Biochemist: The target is oxidized purine nucleoside triphosphate hydrolase, with this sequence: MIEATLCYIISEDKVLLQKKRKGLFGEGKWNAPGGKLENGETAEQCAIREVYEETGLMVKHLQFVGNLYFFVEQYLDQVVYVFKANEFEGSVTQGDEGELKWFELKSIPYEEMWEDDRYWLPLLLKGKKFVGKFYFSKGYAKLLQKELYTE

The starting minibinder is: MKRIKQALLNSLDEILESEGEKAKVVSAIKFMISFVSDDEEEIEEELEKIKKIDSKEEIKEAVKEFINQ

Predicted starting complex, target first:
């Protein structure tokens, strides 16, 4: 299985999202900064590294807020560790992985995100921890089934 | 909380069945048990115990015991 992180950076009433460039997995979709764990890396270290590489921001005091389990064709494909961060240093620097934009929390572009995000991201914004299981067809083409558990 | 505990234990079954790399299993368990404990020392002690267990059945029982305390 793949291990990955997502880190939602929230400032005031806005969240920082990245639209993936052509050729990357999730092309054209908005998502939080994140990526796959490297060897010897903790999930927290991965989240901090990916945020810095993709946005130029140095996040502080990561809050673990949820686990996501993605199944494809009956197999566990990914485990995603979801973090939130309200404190950071630096200024957003456009990177090579895609466009960065601050969205108002009332205007999150769910229609341009992975189909599962609309079910769990609202919980994160309410400060609730969650466990999500999402079952996709081959190639993540269609969400077939979901399970969501929260505090 | 009972439903989250059930979901975590079911997810552990999926991980143990599909994942052969011990380090990934331990990493996943860390976040599972962090749902029921805020004590970092308690979490680290449990992870150190789990690292020494080779049996999938014993790992599951250890996590189940921790989560249900």
């Amino acid at each position: 299985m793949i291990e990955a992180t997502l880190c939602y950076i929230i400032s005031e009433d806005k969240v920082l999202l990245q639209k993936k460039r052509k050729g990357l997995f999730g092309e054209g979709k908005w998502n939080a900064p994140g990526g796959k764990l490297e060897n010897g890396e903790t999930a927290e270290q991965c989240a901090i590294r990916e945020v810095y590489e993709e946005t130029g921001l140095m996040v502080k005091h990561l809050q673990f807020v949820g686990n996501l389990y993605f199944f494809v064709e009956q197999y566990l494909d990914q485990v995603v560790y979801v973090f939130k961060a309200n404190e950071f240093e630096g200024s957003v620097t456009q990177g090579d992985e895609g466009e960065l934009k601050w969205f108002e929390l009332k205007s999150i572009p769910y229609e341009e995100m992975w189909e599962d995000d609309r079910y769990w991201l609202p919980l994160l914004l309410k400060g609730k921890k969650f466990v999500g299981k999402f079952y996709f067809s081959k190639g993540y083409a269609k969400l077939l089934q979901k399970e969501l558990y929260t505090e | 909380m009972k439903r989250i505990k059930q979901a975590l234990l079911n997810s552990l079954d999926e991980i143990l069945e599909s994942e052969g790399e011990k380090a990934k299993v331990v990493s996943a368990i860390k976040f599972m048990i962090s749902f029921v404990s805020d004590d970092e020392e308690e979490i680290e002690e449990e992870l150190e115990k789990i690292k020494k267990i080779d049996s999938k059945e014993e790992i599951k029982e250890a996590v189940k015991e921790f989560i249900n305390q």

Structural biologist: All structures and binding changes here are computed predictions, not measurements.

Biochemist: Say we engineer S11Y into the binder. Is the prediction a gain, a loss or no real change in binding?

Structural biologist: A predicted loss. Ser11, in the binder's first helix, rests against the target's Tyr69 and hydrogen-bonds to its Lys133. With tyrosine there, the binder cannot be placed reliably, perhaps because the ring needs more room than the site offers. The starting design remains the baseline.

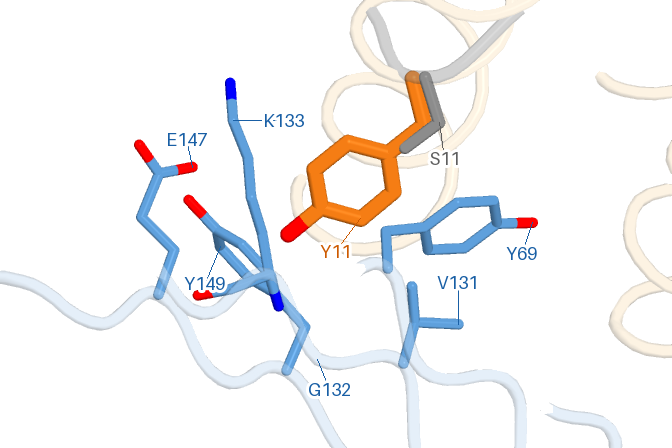
S11Y near the target's Tyr69 and Lys133, with the old side chain gray, the new one orange and target residues blue. Dashes in these pictures mark polar contacts in a single prediction; the text follows the consensus of the predictions, so the two can differ.

Biochemist: Would E14Y be a gain or a loss for binding?

Structural biologist: Neither, as predicted. Glu14, in the first helix, lies against the target's Phe71. Tyrosine keeps that contact and reaches the target's Leu76, while the binder's Ile15 and Ser18 pick up the target's Tyr69 and Met1, respectively. However, the binder's Lys24 loses its hydrogen bond to that methionine's backbone. The changes may cancel, and we keep Glu14.

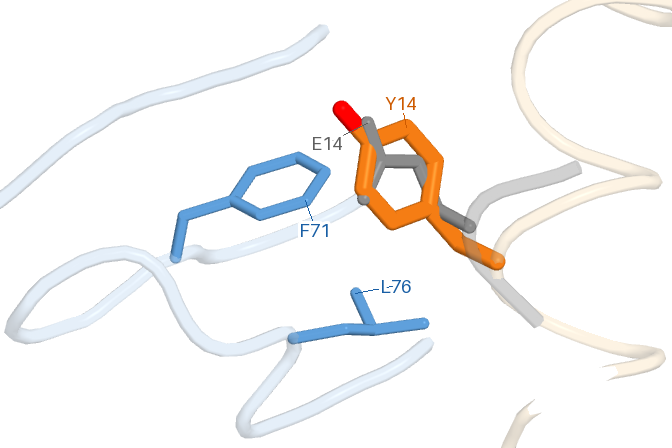
E14Y beside the target's Phe71 and Leu76.

Biochemist: With A28Y/S34Y, does the binder become less sticky toward the target?

Structural biologist: Yes, it is predicted to be less sticky. Both positions are in the second helix, where Ala28 grazes the target's Glu3 and Tyr81, and Ser34 its Phe64 and Lys129. The double mutant has no dependable binding arrangement. Crowding is plausible, but neither tyrosine can be blamed individually, and both are dropped.

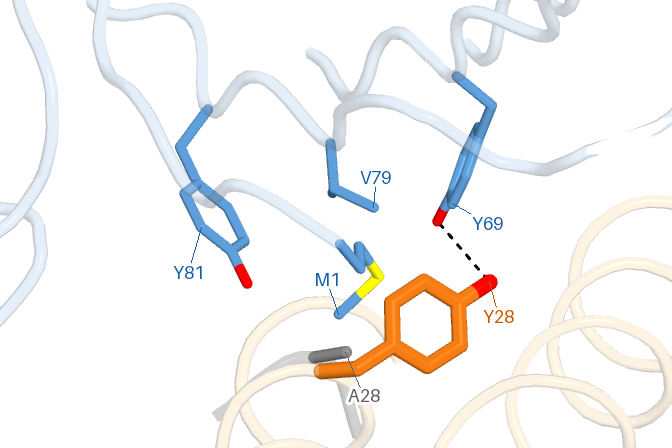
A28Y near the target's Met1, Tyr69, Val79 and Tyr81.

Biochemist: Is S34E expected to be affinity-enhancing or affinity-reducing?

Structural biologist: Expected to be strongly enhancing. Where serine hardly reaches the target, glutamate lies against its Phe64 and makes a backbone hydrogen bond with its Lys129. The binder's Ala28 and Phe31 gain backbone hydrogen bonds with the target's Tyr81 and Asn67, respectively, and Phe31 also meets the target's Glu44. The longer side chain seems to seat the second helix better, despite bringing a like charge near Glu44 and costing the binder's Ser11 its bond to Lys133. This mutant becomes the baseline.

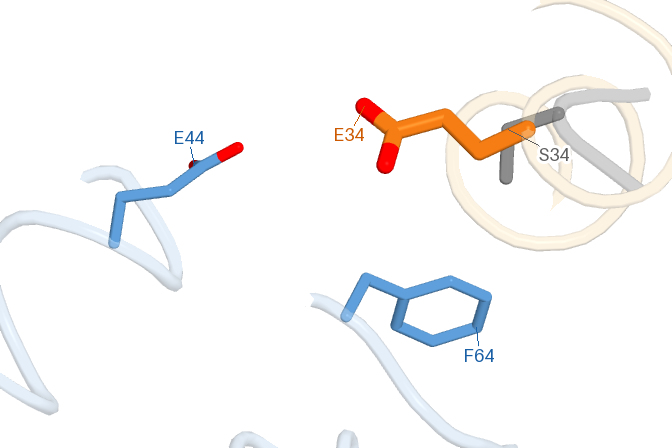
S34E beside the target's Glu44 and Phe64.

Biochemist: Suppose we put M1L/I4M into the binder. Gain, loss or no real change?

Structural biologist: A large predicted loss. The binder's own Met1 only brushes the target's Glu151, and leucine makes no lasting contact. In the first helix, Met4 retains isoleucine's contacts with the target's Tyr149, Thr150 and Glu151 and adds Val131. The binder's Phe35 now meets the target's Asn67, but its Phe31 loses the backbone hydrogen bond to that residue. These shifts don't clearly explain so large a drop, or say which substitution causes it. Neither is kept.

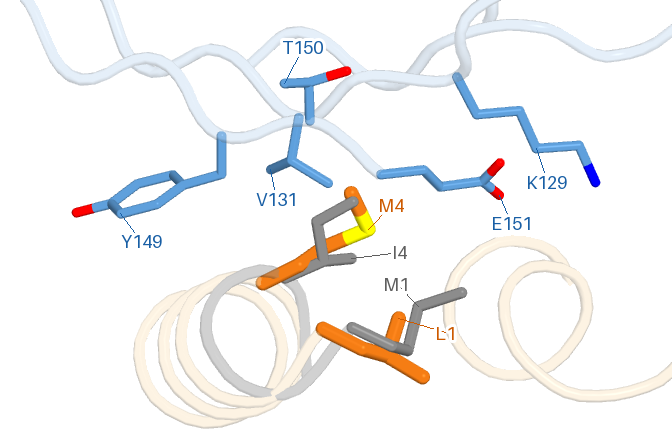
M1L/I4M near the target's Val131, Tyr149, Thr150 and Glu151.

Biochemist: Would S11W come out as a gain or a loss?

Structural biologist: A large loss in predicted binding. The baseline's Ser11 still sits against the target's Tyr69, but with tryptophan no trustworthy complex emerges. As with tyrosine, I infer that the side chain is too big for the space. Serine stays.

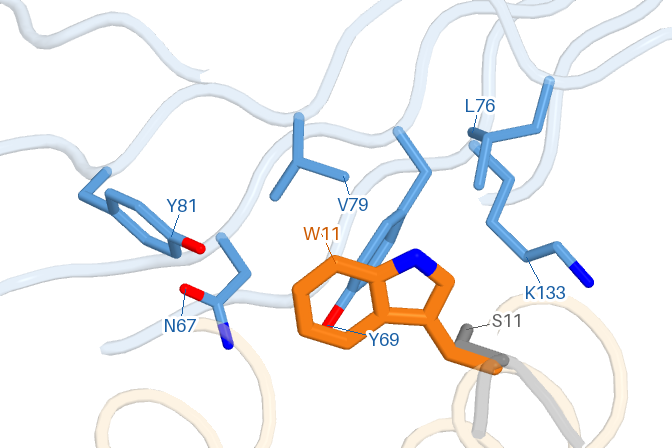
S11W, laid onto the earlier design's pose, near the target's Asn67, Tyr69, Tyr81 and Lys133.

Biochemist: Does E19D make the binder less sticky?

Structural biologist: Yes, far less sticky in the prediction. Glu19, in the loop between the binder's helices, lies against the target's Met1 and hydrogen-bonds to its backbone. Aspartate holds no consistent contact. It has the same charge but is a carbon shorter, so reach probably matters here. We keep glutamate.

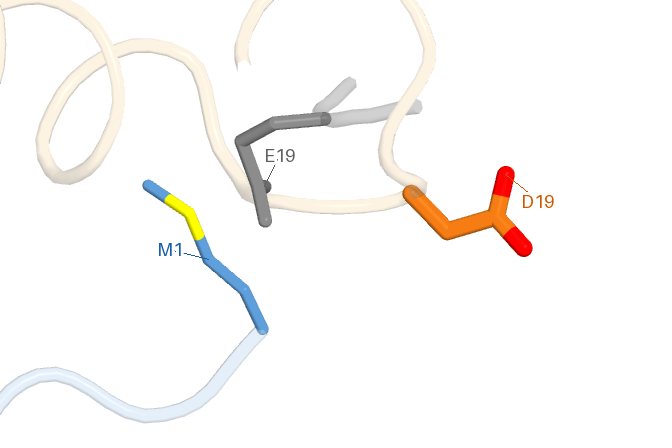
E19D beside the target's Met1.

Biochemist: Should we expect K24R to enhance or reduce affinity?

Structural biologist: It is expected to reduce it sharply. Lys24, in the second helix, hydrogen-bonds to the backbone of the target's Met1 and lies along its Glu3. Arginine preserves the positive charge, yet leaves the binder's placement uncertain. Its broad, flat guanidinium group may not fit where lysine's compact amine does. The baseline stands.

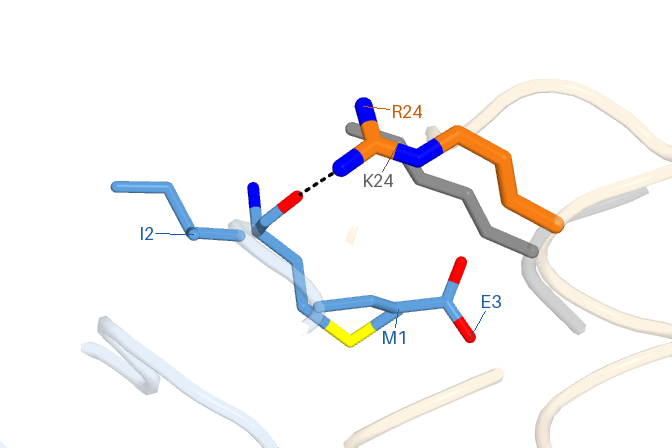
K24R near the target's Met1, Ile2 and Glu3.

Biochemist: Say we introduce E34T. Gain, loss or no real change in binding?

Structural biologist: A large computed loss. Threonine removes the like charge near the target's Glu44, but it only skims Phe64 and Lys129, much as serine does. The binder's Phe31 also loses its backbone hydrogen bond with the target's Asn67, although its Phe35 gains contact there. A short side chain apparently cannot span the gap, so Glu34 stays.

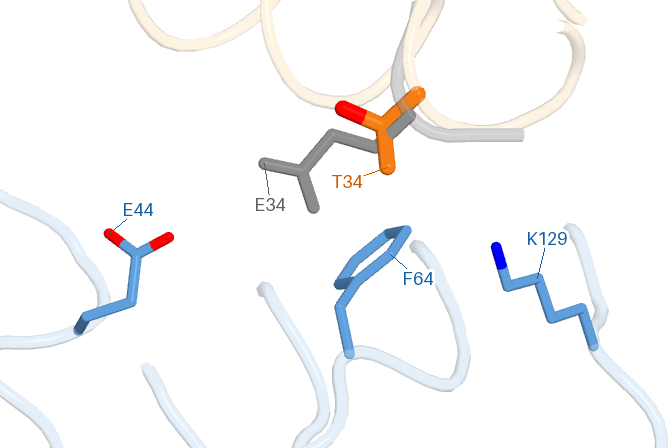
E34T near the target's Glu44, Phe64 and Lys129.

Biochemist: Would E34L be a gain or a loss?

Structural biologist: A predicted gain. Leucine preserves both the contact with the target's Phe64 and the backbone hydrogen bond with its Lys129, without putting a negative charge beside its Glu44. That suggests glutamate's contribution is its length, and that a hydrocarbon side chain suits the aromatic ring better. The Leu34 mutant is now the baseline.

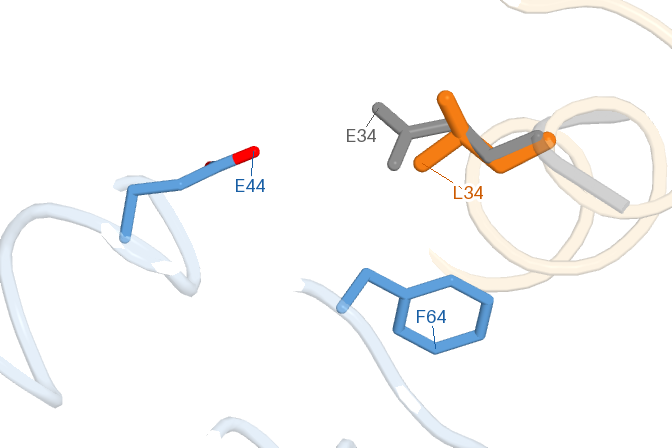
E34L beside the target's Glu44 and Phe64.

Biochemist: With M32Y, does the binder become less sticky?

Structural biologist: Yes, much less sticky, by prediction. In the baseline, Met32 of the second helix makes only glancing contact with the target's Asn67 and Tyr69. Tyrosine leaves the complex without a well-defined arrangement. Light contact need not mean spare room, and a rigid ring may not fit where flexible methionine does. We retain Met32.

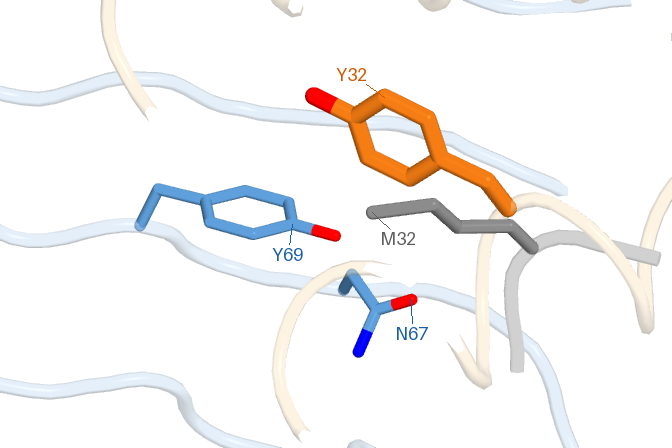
M32Y beside the target's Asn67 and Tyr69.

Biochemist: Is K24V expected to be enhancing or reducing?

Structural biologist: Expected to reduce affinity greatly. Valine still touches the target's Glu3, but its side chain cannot hydrogen-bond to the backbone of Met1. The binder's Glu19 also loses its hold on that methionine, and its Glu14 loses a salt bridge that the baseline makes with the target's Lys133. Taken with the arginine result, this suggests the site needs lysine's particular combination of length and a small charged tip. Lys24 stays.

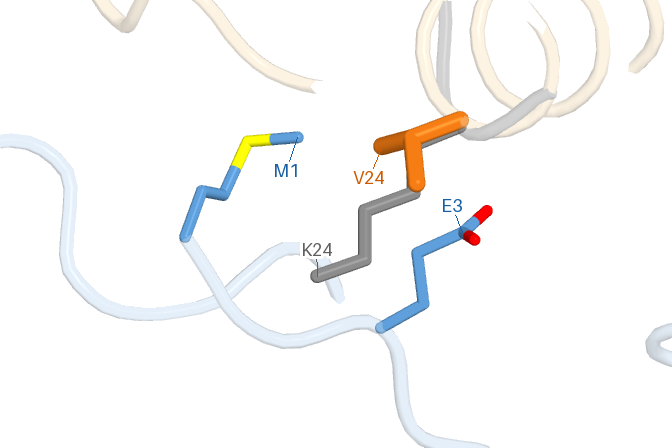
K24V near the target's Met1 and Glu3.

Biochemist: If we build in S27H, is it a gain, a loss or no real change?

Structural biologist: A loss in predicted binding. Ser27, in the second helix, hydrogen-bonds to the target's Glu3. Histidine keeps that bond, touches the target's Thr42, Ala43 and Tyr81, and hydrogen-bonds to the Ala43 backbone. But the binder's Ala28 loses its backbone hydrogen bond with Tyr81, and its Glu19 no longer rests against the target's Met1. The ring may win its local contacts by nudging the binder out of position, and it is not carried forward.

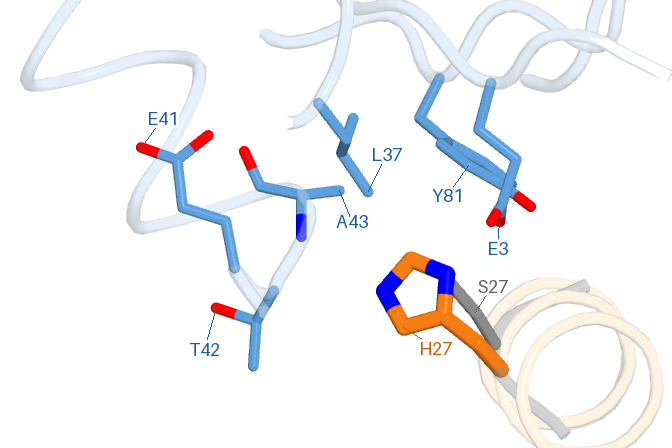
S27H among the target's Glu3, Thr42, Ala43 and Tyr81.

Biochemist: Would S11N be a gain or a loss for binding?

Structural biologist: A large predicted loss. Serine's contact with the target's Tyr69 gives way to a complex that cannot be modelled with confidence. Asparagine is polar and much smaller than tyrosine or tryptophan, so even modest growth at this position seems to be too much. The baseline is unchanged.

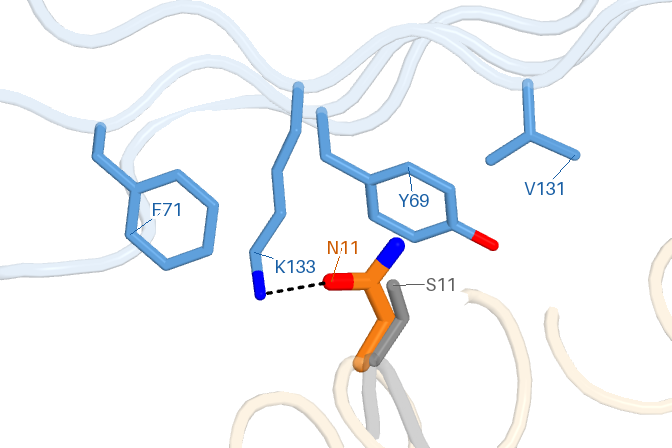
S11N near the target's Tyr69, Phe71, Val131 and Lys133.

Biochemist: Does S11A/S27T leave the binder less sticky?

Structural biologist: No, it is predicted to become stickier. Ala11 keeps the contact with the target's Tyr69. Thr27 gives up serine's hydrogen bond to the target's Glu3 and instead nestles against Glu3 and Tyr81. The binder's Glu14 loses its salt bridge with the target's Lys133, so the gain comes despite lost polar interactions. Alanine plausibly suits a tight aromatic site, and threonine's methyl may fill a gap without histidine's bulk, but their contributions can't be separated. Both enter the baseline.

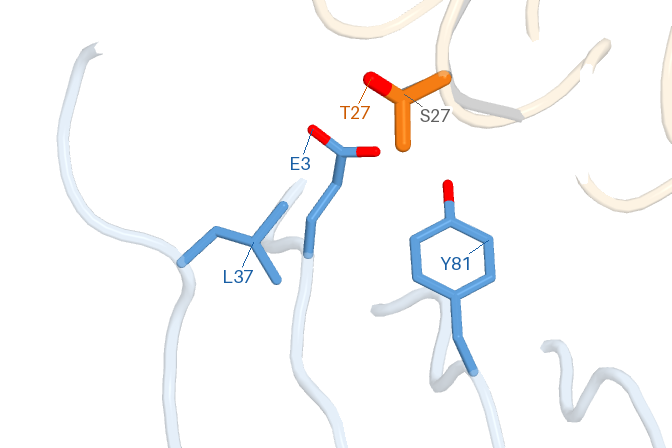
S27T near the target's Glu3, Leu37 and Tyr81.

Biochemist: Is L34M expected to enhance or reduce affinity?

Structural biologist: Expected to do neither. Like leucine, methionine lies against the target's Phe64 and makes the backbone hydrogen bond with its Lys129. Either nonpolar side chain seems long enough for the job, and Leu34 stays.

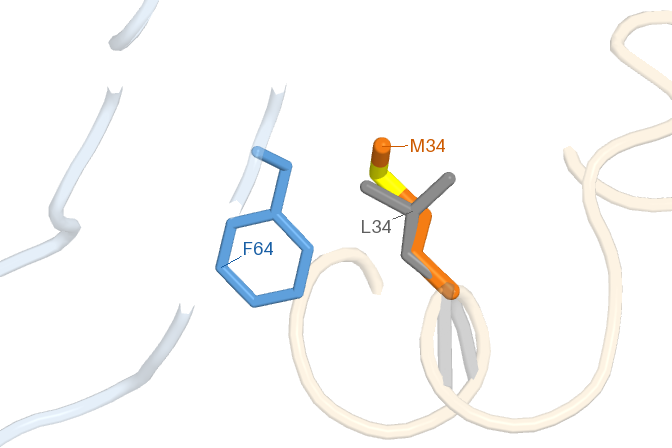
L34M beside the target's Phe64.

Biochemist: Say we engineer in N10L. Gain, loss or no real change?

Structural biologist: No real change in predicted binding. Asn10, in the first helix, only grazes the target's Lys133, and leucine does the same. The binder's Ala7 gains a backbone hydrogen bond with that lysine, without evident benefit. Position 10 appears peripheral, and we keep asparagine.

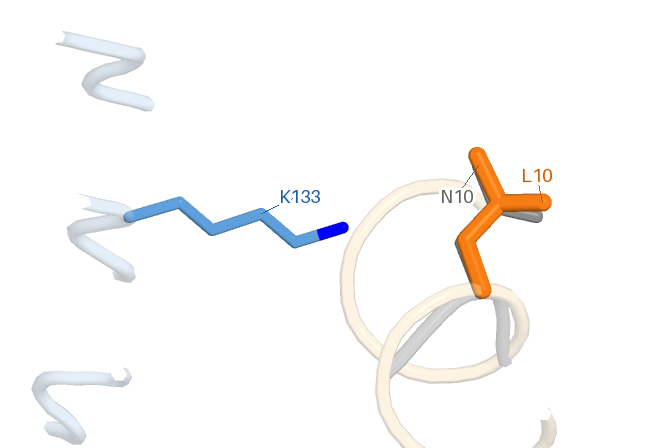
N10L beside the target's Lys133.

Biochemist: Which design is best overall?

Structural biologist: The one carrying S11A/S27T/S34L, which has a confidently modelled interface and far better predicted binding than the start. Its sequence is: MKRIKQALLNALDEILESEGEKAKVVTAIKFMILFVSDDEEEIEEELEKIKKIDSKEEIKEAVKEFINQ

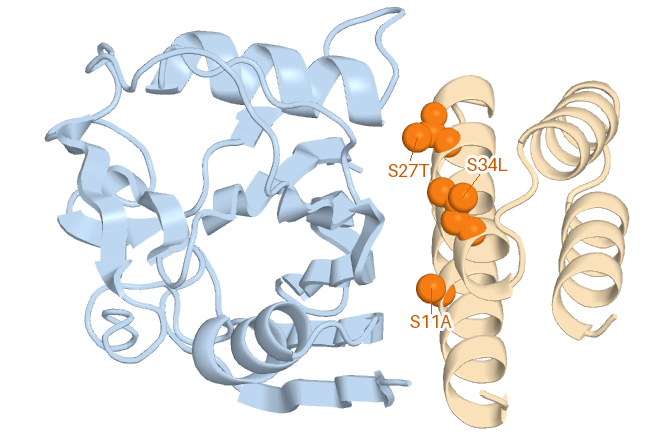
The final complex, with the target pale blue, the binder pale orange and side chains that differ from the start as orange spheres.

Biochemist: What does this target want from a binder?

Structural biologist: The predictions favor a largely nonpolar face built from both helices. On the second, Phe31 sits among the target's Ala43, Phe64, Tyr81 and Phe83, and Phe35 against its Phe64 and Lys129 through Val131. Neither is varied here, so their importance is inferred from contacts. Position 34 does best with leucine or methionine reaching the target's Phe64. On the first helix, Ile4, Ala7 and Leu8 cover the target's surface around Tyr149 and Val131.

Small side chains are favored at binder position 11, against the target's Tyr69, and at 27, beside its Glu3 and Tyr81, with alanine and threonine the best pair tried. The polar anchors are the binder's Glu19 and Lys24, both bonded to the backbone of the target's Met1, while its Lys30 forms a salt bridge with the target's Glu44.

The predictions argue against anything larger than serine at 11, bulky rings at 27 or 32, and short or negatively charged side chains at 34. They also disfavor replacing Glu19 or Lys24, even with a residue of the same charge.